# A nanobody against an HTH hxlR-type domain-containing protein

The nanobody covered a largely helical surface of its target, an HTH hxlR-type domain-containing protein. On one side lay a patch of aromatic side chains edged by a lysine, and beside it ran a helix rich in acidic residues. All structures and binding effects described here were predicted by computation, and none was measured experimentally.

Target sequence: MDDCLPSYTPLEDTGFGYTLSLINGKYKMIIMYWLYGKTVMRFNEMQRCIGNISFRTLSNTLKELERDGLIIRKEYPQIPPKVEYRLSERGQSLIPLLDMMCEWGEQNKPS

Starting nanobody sequence: QVQLVESGGGLVQAGGSLRLSCAASGFTDGIGRMAWFRRAPGKEREFVAAISLTGSVTFYTDSVKGRFTISRDHAKNTVSLQMNSLRPEDTAVYYCAAVGMFRPARRESDYDYWGQGTRVTVSA

Here is the predicted structure of the unmutated complex.
């Protein structure tokens, strides 16, 4: 009997790989963490808070997060139009993971 | 504009319990880690407990572990410290402290915002 069997599960089909597919990238976790911290944010507010992110990059990242069901975009019919972003319930369920990542980083990063 | 206001201090007998609360206001860019520090008479201010943004990670100085519980209500921007089995050496002014989102919070000097303090006296 072999002591070890090779895995045939591709990385993307694992639970770890799935989670990475949702949050991988430079800005996704940062955006979600800000949305938890401030509850609701507008586009320009996010751009200012994150800093050094282009309009195009923020816009594309928000579209990806919305497409994956992690944030909700709400447009209010008024003049000028108001657009707000918040975490979905699914997005909120990921925040404790991000919180632990942040705290681990704070404890382990160089001074 | 930014304010941290502590409440709940007072006089209590040894073995008793007290709950401190800290209300945060004026934070336009969110609040990151929050913490409690204390200063006993004649001593330097020392770390007591800290809590992460969601409350999922907590830290305690050794002398309070098992007796004190830090908790946080993100929606109300409040942090609490439940203090049980109080001892005379817990007598101090207790300070609420906070940092902004994504700011370091390893040391006392990393905390940017401080309350005025609330006095706790534990009598023998």
């Amino acid at each position: 009997m072999d002591d070890c069997l090779p895995s045939y599960t591709p990385l993307e089909d694992t639970g770890f790989g799935y989670t990475l597919s949702l949050i991988n990238g430079k800005y996704k976790m940062i955006i979600m963490y800000w949305l938890y911290g401030k509850t609701v944010m507008r586009f320009n507010e996010m751009q200012r808070c994150i800093g050094n992110i282009s309009f195009r990059t923020l816009s594309n990242t928000l579209k990806e997060l919305e497409r994956d069901g992690l944030i909700i975009r709400k447009e209010y019919p008024q003049i000028p139009p108001k657009v707000e972003y918040r975490l979905s319930e699914r997005g909120q369920s990921l925040i404790p993971l991000l919180d632990m990542m942040c705290e681990w980083g704070e404890q382990n990063k160089p001074s | 504009q930014v304010q941290l206001v502590e409440s709940g201090g007072g006089l209590v007998q040894a073995g008793g319990s007290l709950r401190l609360s800290c209300a945060a206001s004026g934070f336009t860019d969110g609040i990151g880690r929050m913490a409690w520090f204390r200063r006993a008479p004649g001593k330097e201010r020392e770390f007591v407990a800290a809590i992460s943004l969601t409350g999922s990670v907590t830290f305690y100085t050794d002398s309070v572990k098992g007796r004190f519980t830090i908790s946080r209500d993100h929606a109300k921007n409040t942090v609490s410290l439940q203090m049980n089995s109080l001892r005379p050496e817990d007598t101090a002014v207790y300070y609420c402290a906070a940092v902004g989102m994504f700011r370091p919070a390893r040391r006392e000097s990393d905390y940017d915002y401080w309350g005025q303090g609330t006095r706790v006296t534990v009598s023998a």

Residues are numbered sequentially along each chain, not by an antibody scheme. Every mutation was made in the binder, and each variant was built from and compared with the template, meaning the best design up to that point.

## The target's aromatic patch and its Lys38 edge

Bearing Thr28 to Val, the binder was predicted to hold the target with about the same strength, and the template was kept. This CDR1 residue hydrogen-bonded to target Lys38 through its backbone. Valine did the same, which suggested that the threonine hydroxyl contributed little.

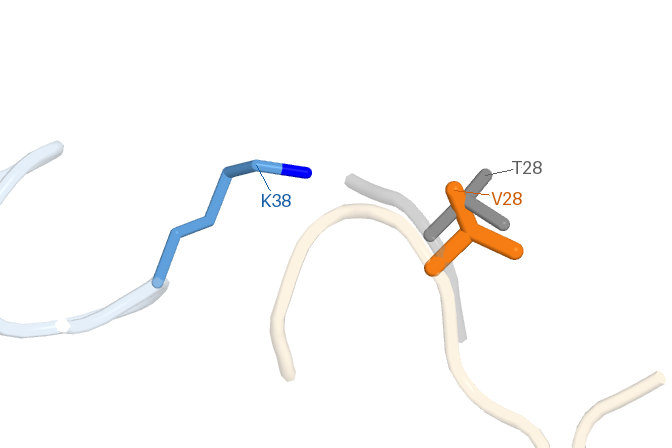
Thr28 to Val beside target Lys38, with the old side chain in gray, the new one in orange and the target in blue. Here and below, any dashes link polar atoms that lie close in one sampled model; the discussion ignores those that don't recur across predictions.

The variant with Asp29 to Ser and Leu53 to Tyr was modelled as a weaker binder than the template and was set aside. In CDR1, serine gave up the salt bridge to target Lys38. In CDR2, tyrosine still lay against target Tyr33 and Tyr36, but position 53 traded its backbone hydrogen bond to Asp99 for bonds to the main chain of Tyr33 and Gly37. Neighbouring contacts shifted too, and either mutation could have caused the loss.

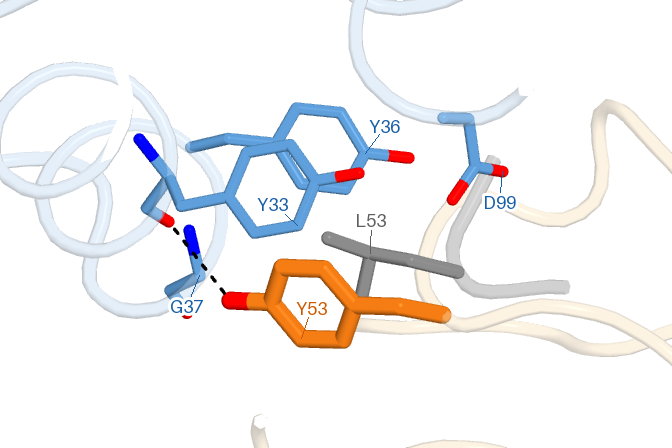
Leu53 to Tyr among target Tyr33, Tyr36, Gly37 and Asp99.

With Leu53 to Ala alone, the complex was expected to be far less stable. Leucine had rested against the rings of target Tyr33 and Tyr36, whereas the alanine variant could not be placed reliably on the target. A methyl group was probably too small to cover this aromatic surface, and leucine stayed.

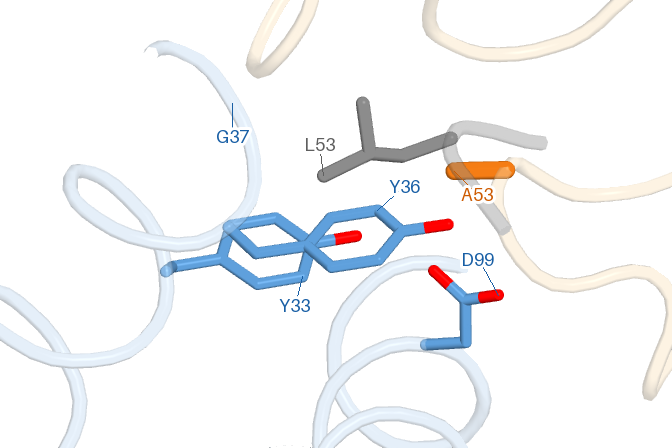
Leu53 to Ala, shown with target Tyr33, Tyr36, Gly37 and Asp99.

According to the prediction, the variant with Asp29 to Glu and Met101 to Pro bound far worse than the template. Asp29 had paired with target Lys38, while Met101 in CDR3 had covered target Tyr33, Trp34 and Gly37. No dependable binding arrangement emerged. Proline may have removed nonpolar contact and distorted the loop, although its effect was not isolated.

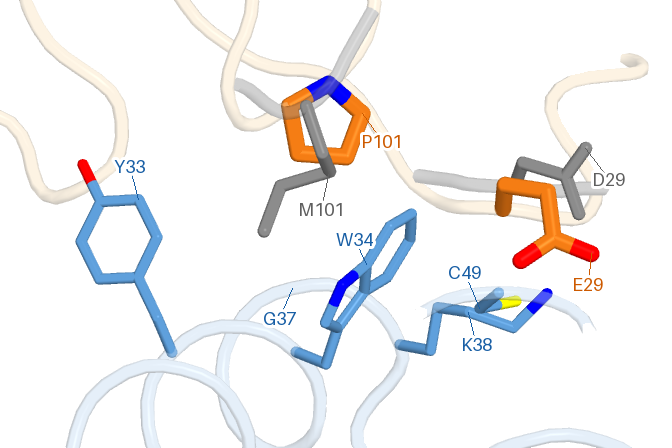
Asp29 to Glu and Met101 to Pro, overlaid on the template's pose near target Tyr33, Trp34, Gly37 and Lys38.

## CDR1, CDR2 and the target's acidic helix

Introduced into the template, Ser52 to Arg and Phe59 to Tyr produced a predicted loss in binding. Ser52 had hydrogen-bonded to target Asp99, and arginine formed salt bridges with Asp99, Glu103 and Glu106. The ring at binder position 59 moved from target Gln107 to Glu103. However, binder Val57 lost contact with target Met100 and Glu103, and binder Ser56 lost its bond to Asp99. The added charge pairing apparently did not repay the disturbed fit of CDR2.

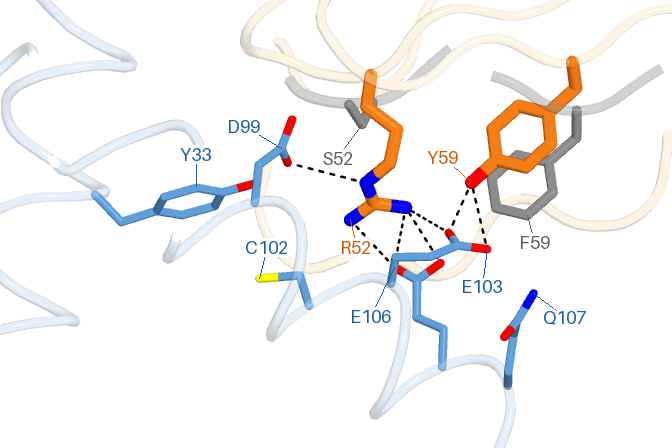
Ser52 to Arg and Phe59 to Tyr along target Asp99, Cys102, Glu103, Glu106 and Gln107.

Carrying Asp29 to Ile and Arg33 to Lys, the binder was computed to bind less strongly, so the starting design remained the template. Lysine preserved the salt bridge from CDR1 to target Glu103, while isoleucine only grazed target Lys38, with which aspartate had paired. The contacts pointed toward position 29 without establishing it as the cause.

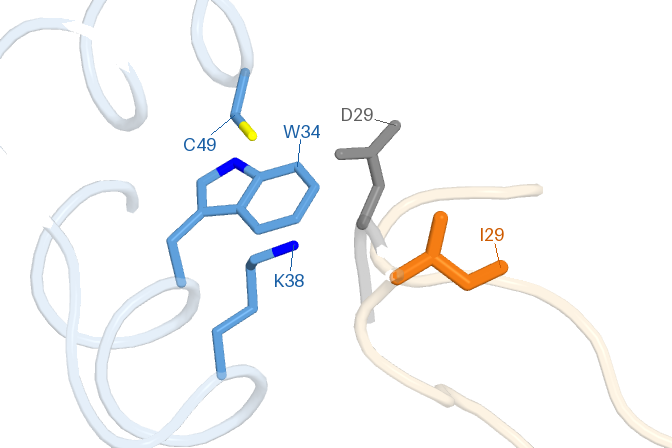
Asp29 to Ile near target Trp34, Lys38 and Cys49.

The Ser52 to His variant was the stronger binder in the prediction and became the template. In place of serine's hydrogen bond to target Asp99, histidine bonded to Glu103 and fitted against Asp99, Cys102 and Glu103. Binder Ser56 lost its bond to Asp99, but binder Thr54, Val57 and Ala105 gained contacts with target Pro96, Asp99 and Glu106, respectively. A compact polar ring seemed to suit this helix, filling more space than serine while still offering a hydrogen bond.

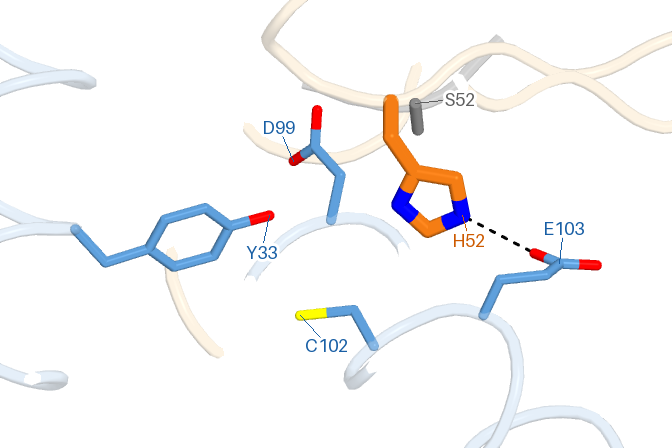
Ser52 to His against target Tyr33, Asp99, Cys102 and Glu103.

Once the binder acquired Asp29 to Gly and Thr54 to His, the modelled complex was about as stable as before, and neither mutation was kept. Glycine removed the salt bridges that Asp29 made in this template with target Lys38 and Arg48. His54 retained contact with target Tyr36, Ile95 and Pro96 and the backbone bond to Asp99, though not threonine's side-chain bond. Either the lost interactions mattered little or gains offset them, such as a backbone bond from binder Gly55 to target Asp99.

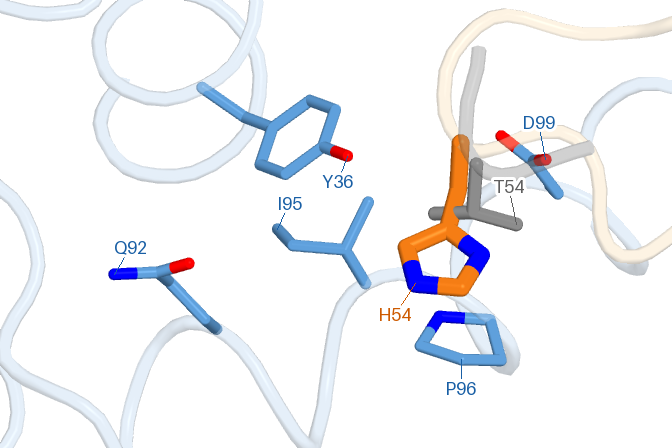
Thr54 to His beside target Tyr36, Ile95, Pro96 and Asp99.

The calculation had the variant with Asp29 to Glu and His52 to Ser binding worse than the template. Despite its unchanged charge, glutamate did not reproduce the salt bridges to target Lys38 and Arg48. Serine recovered its bond to target Asp99 but lost histidine's contact with Cys102 and its bond to Glu103. This agreed with the earlier advantage of histidine, though Glu29 may also have contributed.

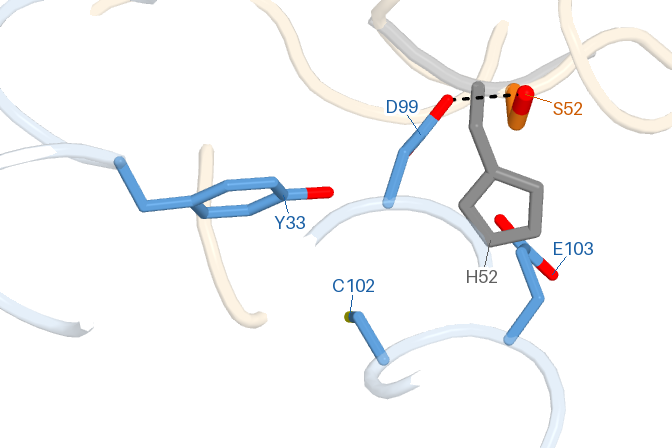
His52 to Ser, shown with target Tyr33, Asp99, Cys102 and Glu103.

Together, Leu53 to Met and Thr54 to Gly produced a predicted gain in binding, and both were carried forward. Methionine covered target Tyr33 and Tyr36 and extended to Gly37, although position 53 lost its backbone bond to Asp99. Gly54 kept only a backbone bond to target Asp99, and binder Asp29 lost its pairing with target Arg48. A flexible nonpolar side chain next to a glycine may have let CDR2 settle more comfortably, but the credit belonged to the pair.

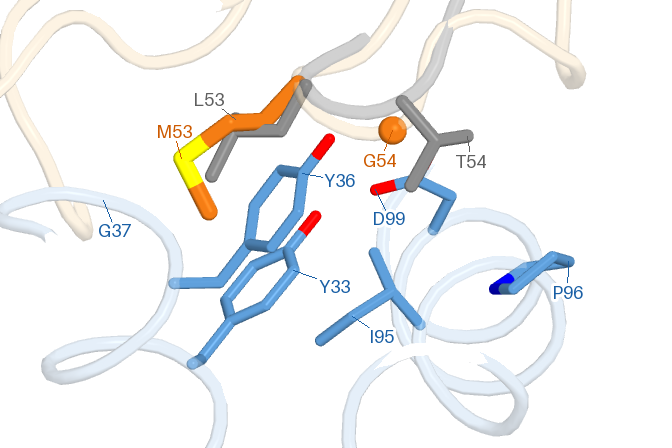
Leu53 to Met and Thr54 to Gly among target Tyr33, Tyr36, Gly37, Ile95, Pro96 and Asp99.

Bearing Arg33 to Lys and Phe59 to Leu, the binder was predicted to bind more strongly, and this variant became the template. Arginine had paired with target Glu103, whereas lysine also reached Glu106. Phe59 had by then come to rest on target Glu103, and leucine maintained that contact. Binder Gly55 gained a backbone bond to target Asp99, while binder Arg106 lost a bond to target Gln107. Broader charge pairing may have helped, but lysine had also appeared in a weaker variant and was never tested alone.

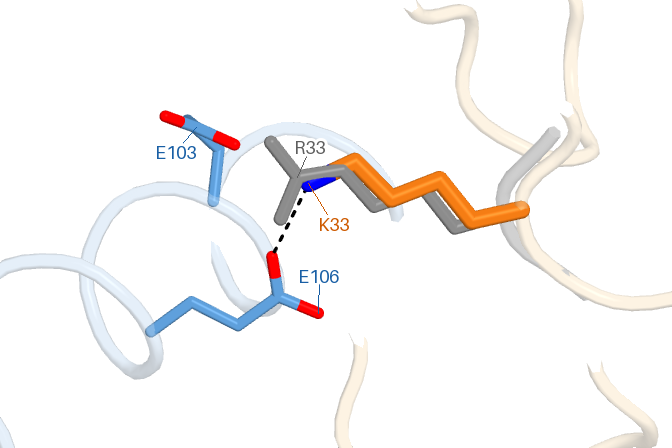
Arg33 to Lys facing target Glu103 and Glu106.

## Around target Glu106 and the rim of the site

Built from that template, the Pro104 to Ser variant was modelled as a far weaker binder. The CDR3 proline had only brushed target Glu106, yet with serine the binder had no trustworthy placement. The contacts did not explain so large a loss. Because proline restricts the backbone, it may have held CDR3 in a shape suited to binding.

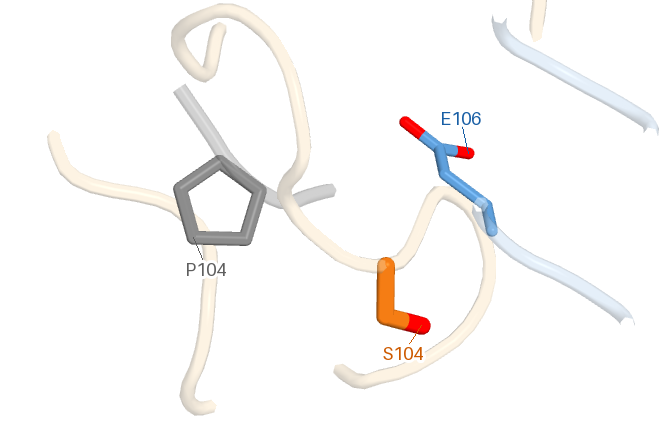
Pro104 to Ser, overlaid on the template's pose near target Glu106.

With His52 to Ser and Leu59 to Phe, the complex was expected to be less stable, and both reversions were dropped. Phenylalanine touched target Glu103 as leucine had. Serine again bonded to target Asp99 while losing the contact with Cys102 and the hydrogen bond to Glu103. New contacts from binder Ser56 to target Pro96 and Asp99 evidently did not compensate, consistent with a preference for histidine at position 52.

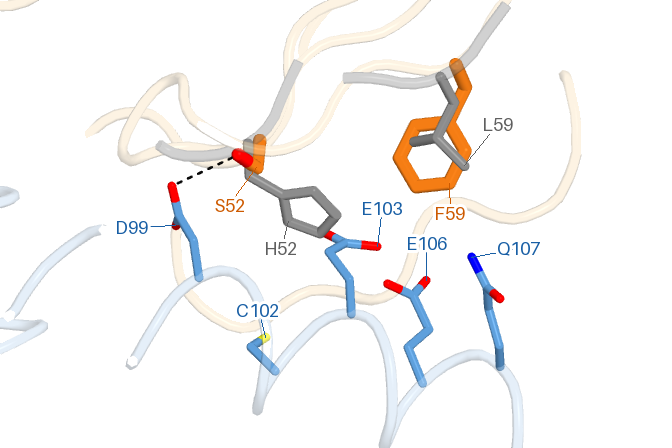
His52 to Ser and Leu59 to Phe along target Asp99, Cys102, Glu103, Glu106 and Gln107.

According to the prediction, the variant with Arg106 to Lys and Arg107 to Glu bound much like the template, which stayed in place. Lys106 lost arginine's hydrogen bond to the backbone of target Glu106. Arg107 had only skimmed target Ser111, and its replacement made no lasting contact. Since even a charge reversal was tolerated, these CDR3 side chains appeared peripheral.

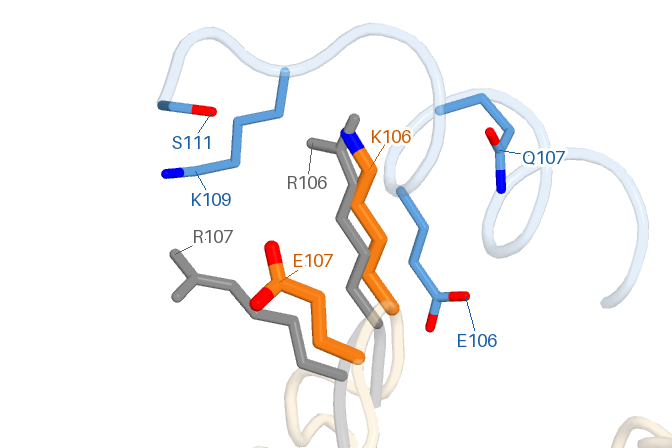
Arg106 to Lys and Arg107 to Glu near target Glu106, Gln107, Lys109 and Ser111.

Introduced into the template, Asp29 to Asn and Leu59 to Ile produced essentially no net change in computed binding and were not retained. Asp29 had paired with target Lys38 and, once more, Arg48, but also sat near the negative charge of Glu45. Neutral asparagine hydrogen-bonded to Lys38, perhaps shedding repulsion along with attraction. Isoleucine preserved the contact with target Glu103.

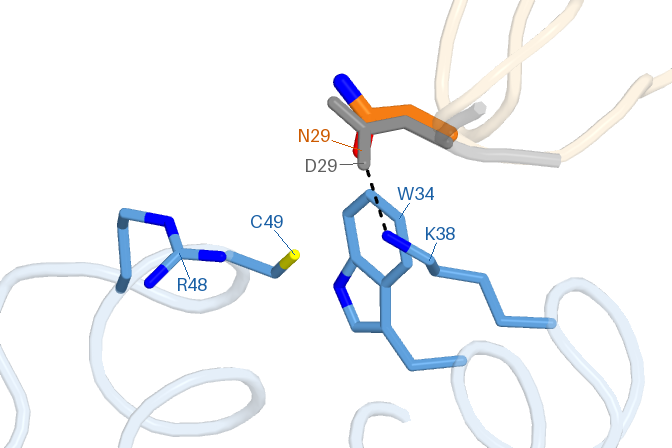
Asp29 to Asn among target Trp34, Lys38, Arg48 and Cys49.

## The binder loops around target Tyr33 and Trp34

Carrying His52 to Tyr and Gly54 to Arg, the binder was predicted to bind far less strongly. In the template, His52 fitted against the acidic helix and the Gly54 backbone bonded to target Asp99. The variant yielded no reliable complex, so its contacts could not be read. Enlarging both residues may have crowded CDR2, even though arginine's charge complemented the helix.

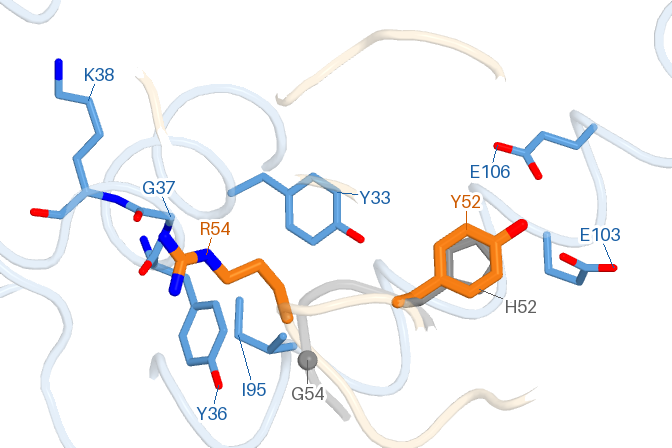
His52 to Tyr and Gly54 to Arg, overlaid on the template's pose with target Tyr33, Tyr36, Ile95, Glu103 and Glu106.

The variant with Gly30 to Phe and Phe102 to Arg was, as modelled, much weaker than the template. Phe102 in CDR3 had nestled against target Ile30, Tyr33 and Trp34, but arginine left that patch and only grazed Glu106. The new CDR1 ring reached target Trp34 and Gly37, while other contacts disappeared, including the salt bridge from binder Asp29 to target Lys38. A charged residue was probably a poor substitute on a nonpolar surface, though Phe30 could have added strain.

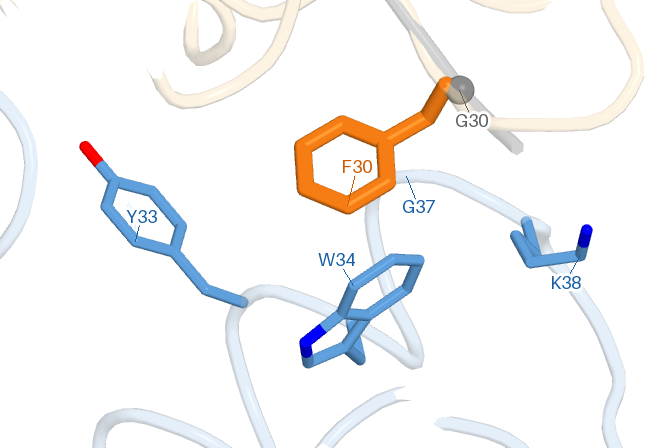
Gly30 to Phe beside target Tyr33, Trp34, Gly37 and Lys38.

When the binder acquired Gly54 to Leu and Phe102 to Leu, the predicted complex was far less stable. No convincing arrangement remained to show whether Gly54's backbone bond to target Asp99 or Phe102's contacts had been replaced. Leucine, though nonpolar, may have lacked the broad flat face to meet target Ile30, Tyr33 and Trp34. Added bulk at binder position 54 was another possible cause.

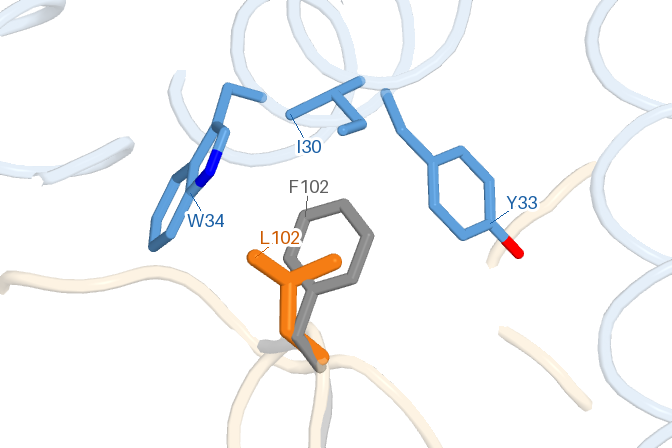
Phe102 to Leu, overlaid on the template's pose against target Ile30, Tyr33 and Trp34.

The calculation had the variant with Leu59 to Tyr and Phe102 to Asp binding far worse than the template. Leu59 had leaned on target Glu103 and Phe102 on the aromatic patch, and the variant could not be positioned with any certainty. Burying a carboxylate among target Ile30, Tyr33 and Trp34 would likely be costly, although Tyr59 may have shared responsibility.

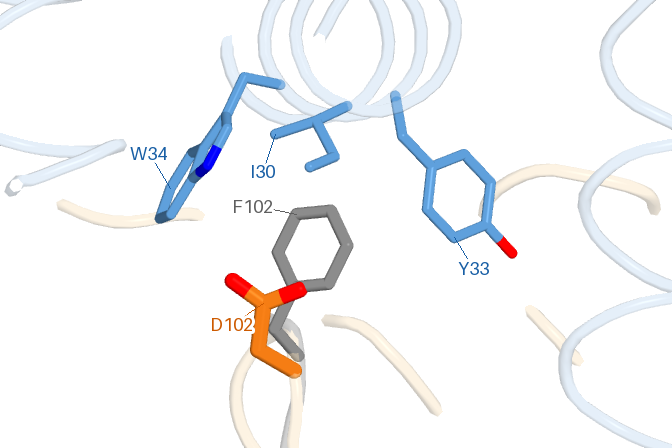
Phe102 to Asp, overlaid on the template's pose beside target Ile30, Tyr33 and Trp34.

## The interface as a whole

The best design carried Arg33 to Lys, Ser52 to His, Leu53 to Met, Thr54 to Gly and Phe59 to Leu. It was predicted to bind far better than the starting nanobody, and its interface was modelled with confidence.

Final nanobody sequence: QVQLVESGGGLVQAGGSLRLSCAASGFTDGIGKMAWFRRAPGKEREFVAAIHMGGSVTLYTDSVKGRFTISRDHAKNTVSLQMNSLRPEDTAVYYCAAVGMFRPARRESDYDYWGQGTRVTVSA

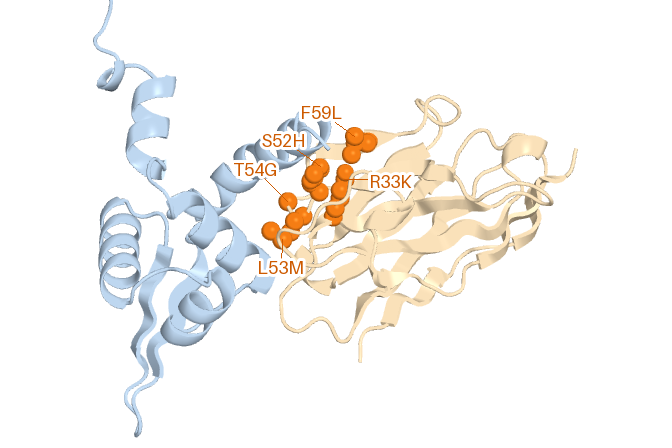
The final complex, with the target in pale blue, the binder in pale orange and the side chains that differ from the start as orange spheres.

Over the target's aromatic patch, the predictions favored sizeable nonpolar side chains, supplied by binder Met53, Met101 and Phe102. Position 53 had the most direct support, since alanine alone caused a large predicted loss. Every variant that replaced Met101 or Phe102 also fared far worse, but each carried another mutation.

Along the acidic helix, they favored histidine at binder position 52, the only gain traced to a single mutation. Around it, the preferred design offered the backbones of Gly54 and Gly55 to target Asp99, a lysine at position 33 to target Glu103 and Glu106, and aliphatic side chains at positions 57 and 59. Binder positions 28, 106 and 107 appeared tolerant, and the salt bridges of Asp29 were dispensable in some combinations.

The predictions argued against shrinking binder residue 53, replacing Pro104 with serine or giving up the ring at position 102. Less directly, they disfavored proline at 101 and arginine or tyrosine at 52, where a close fit to the helix seemed to count for more than extra salt bridges.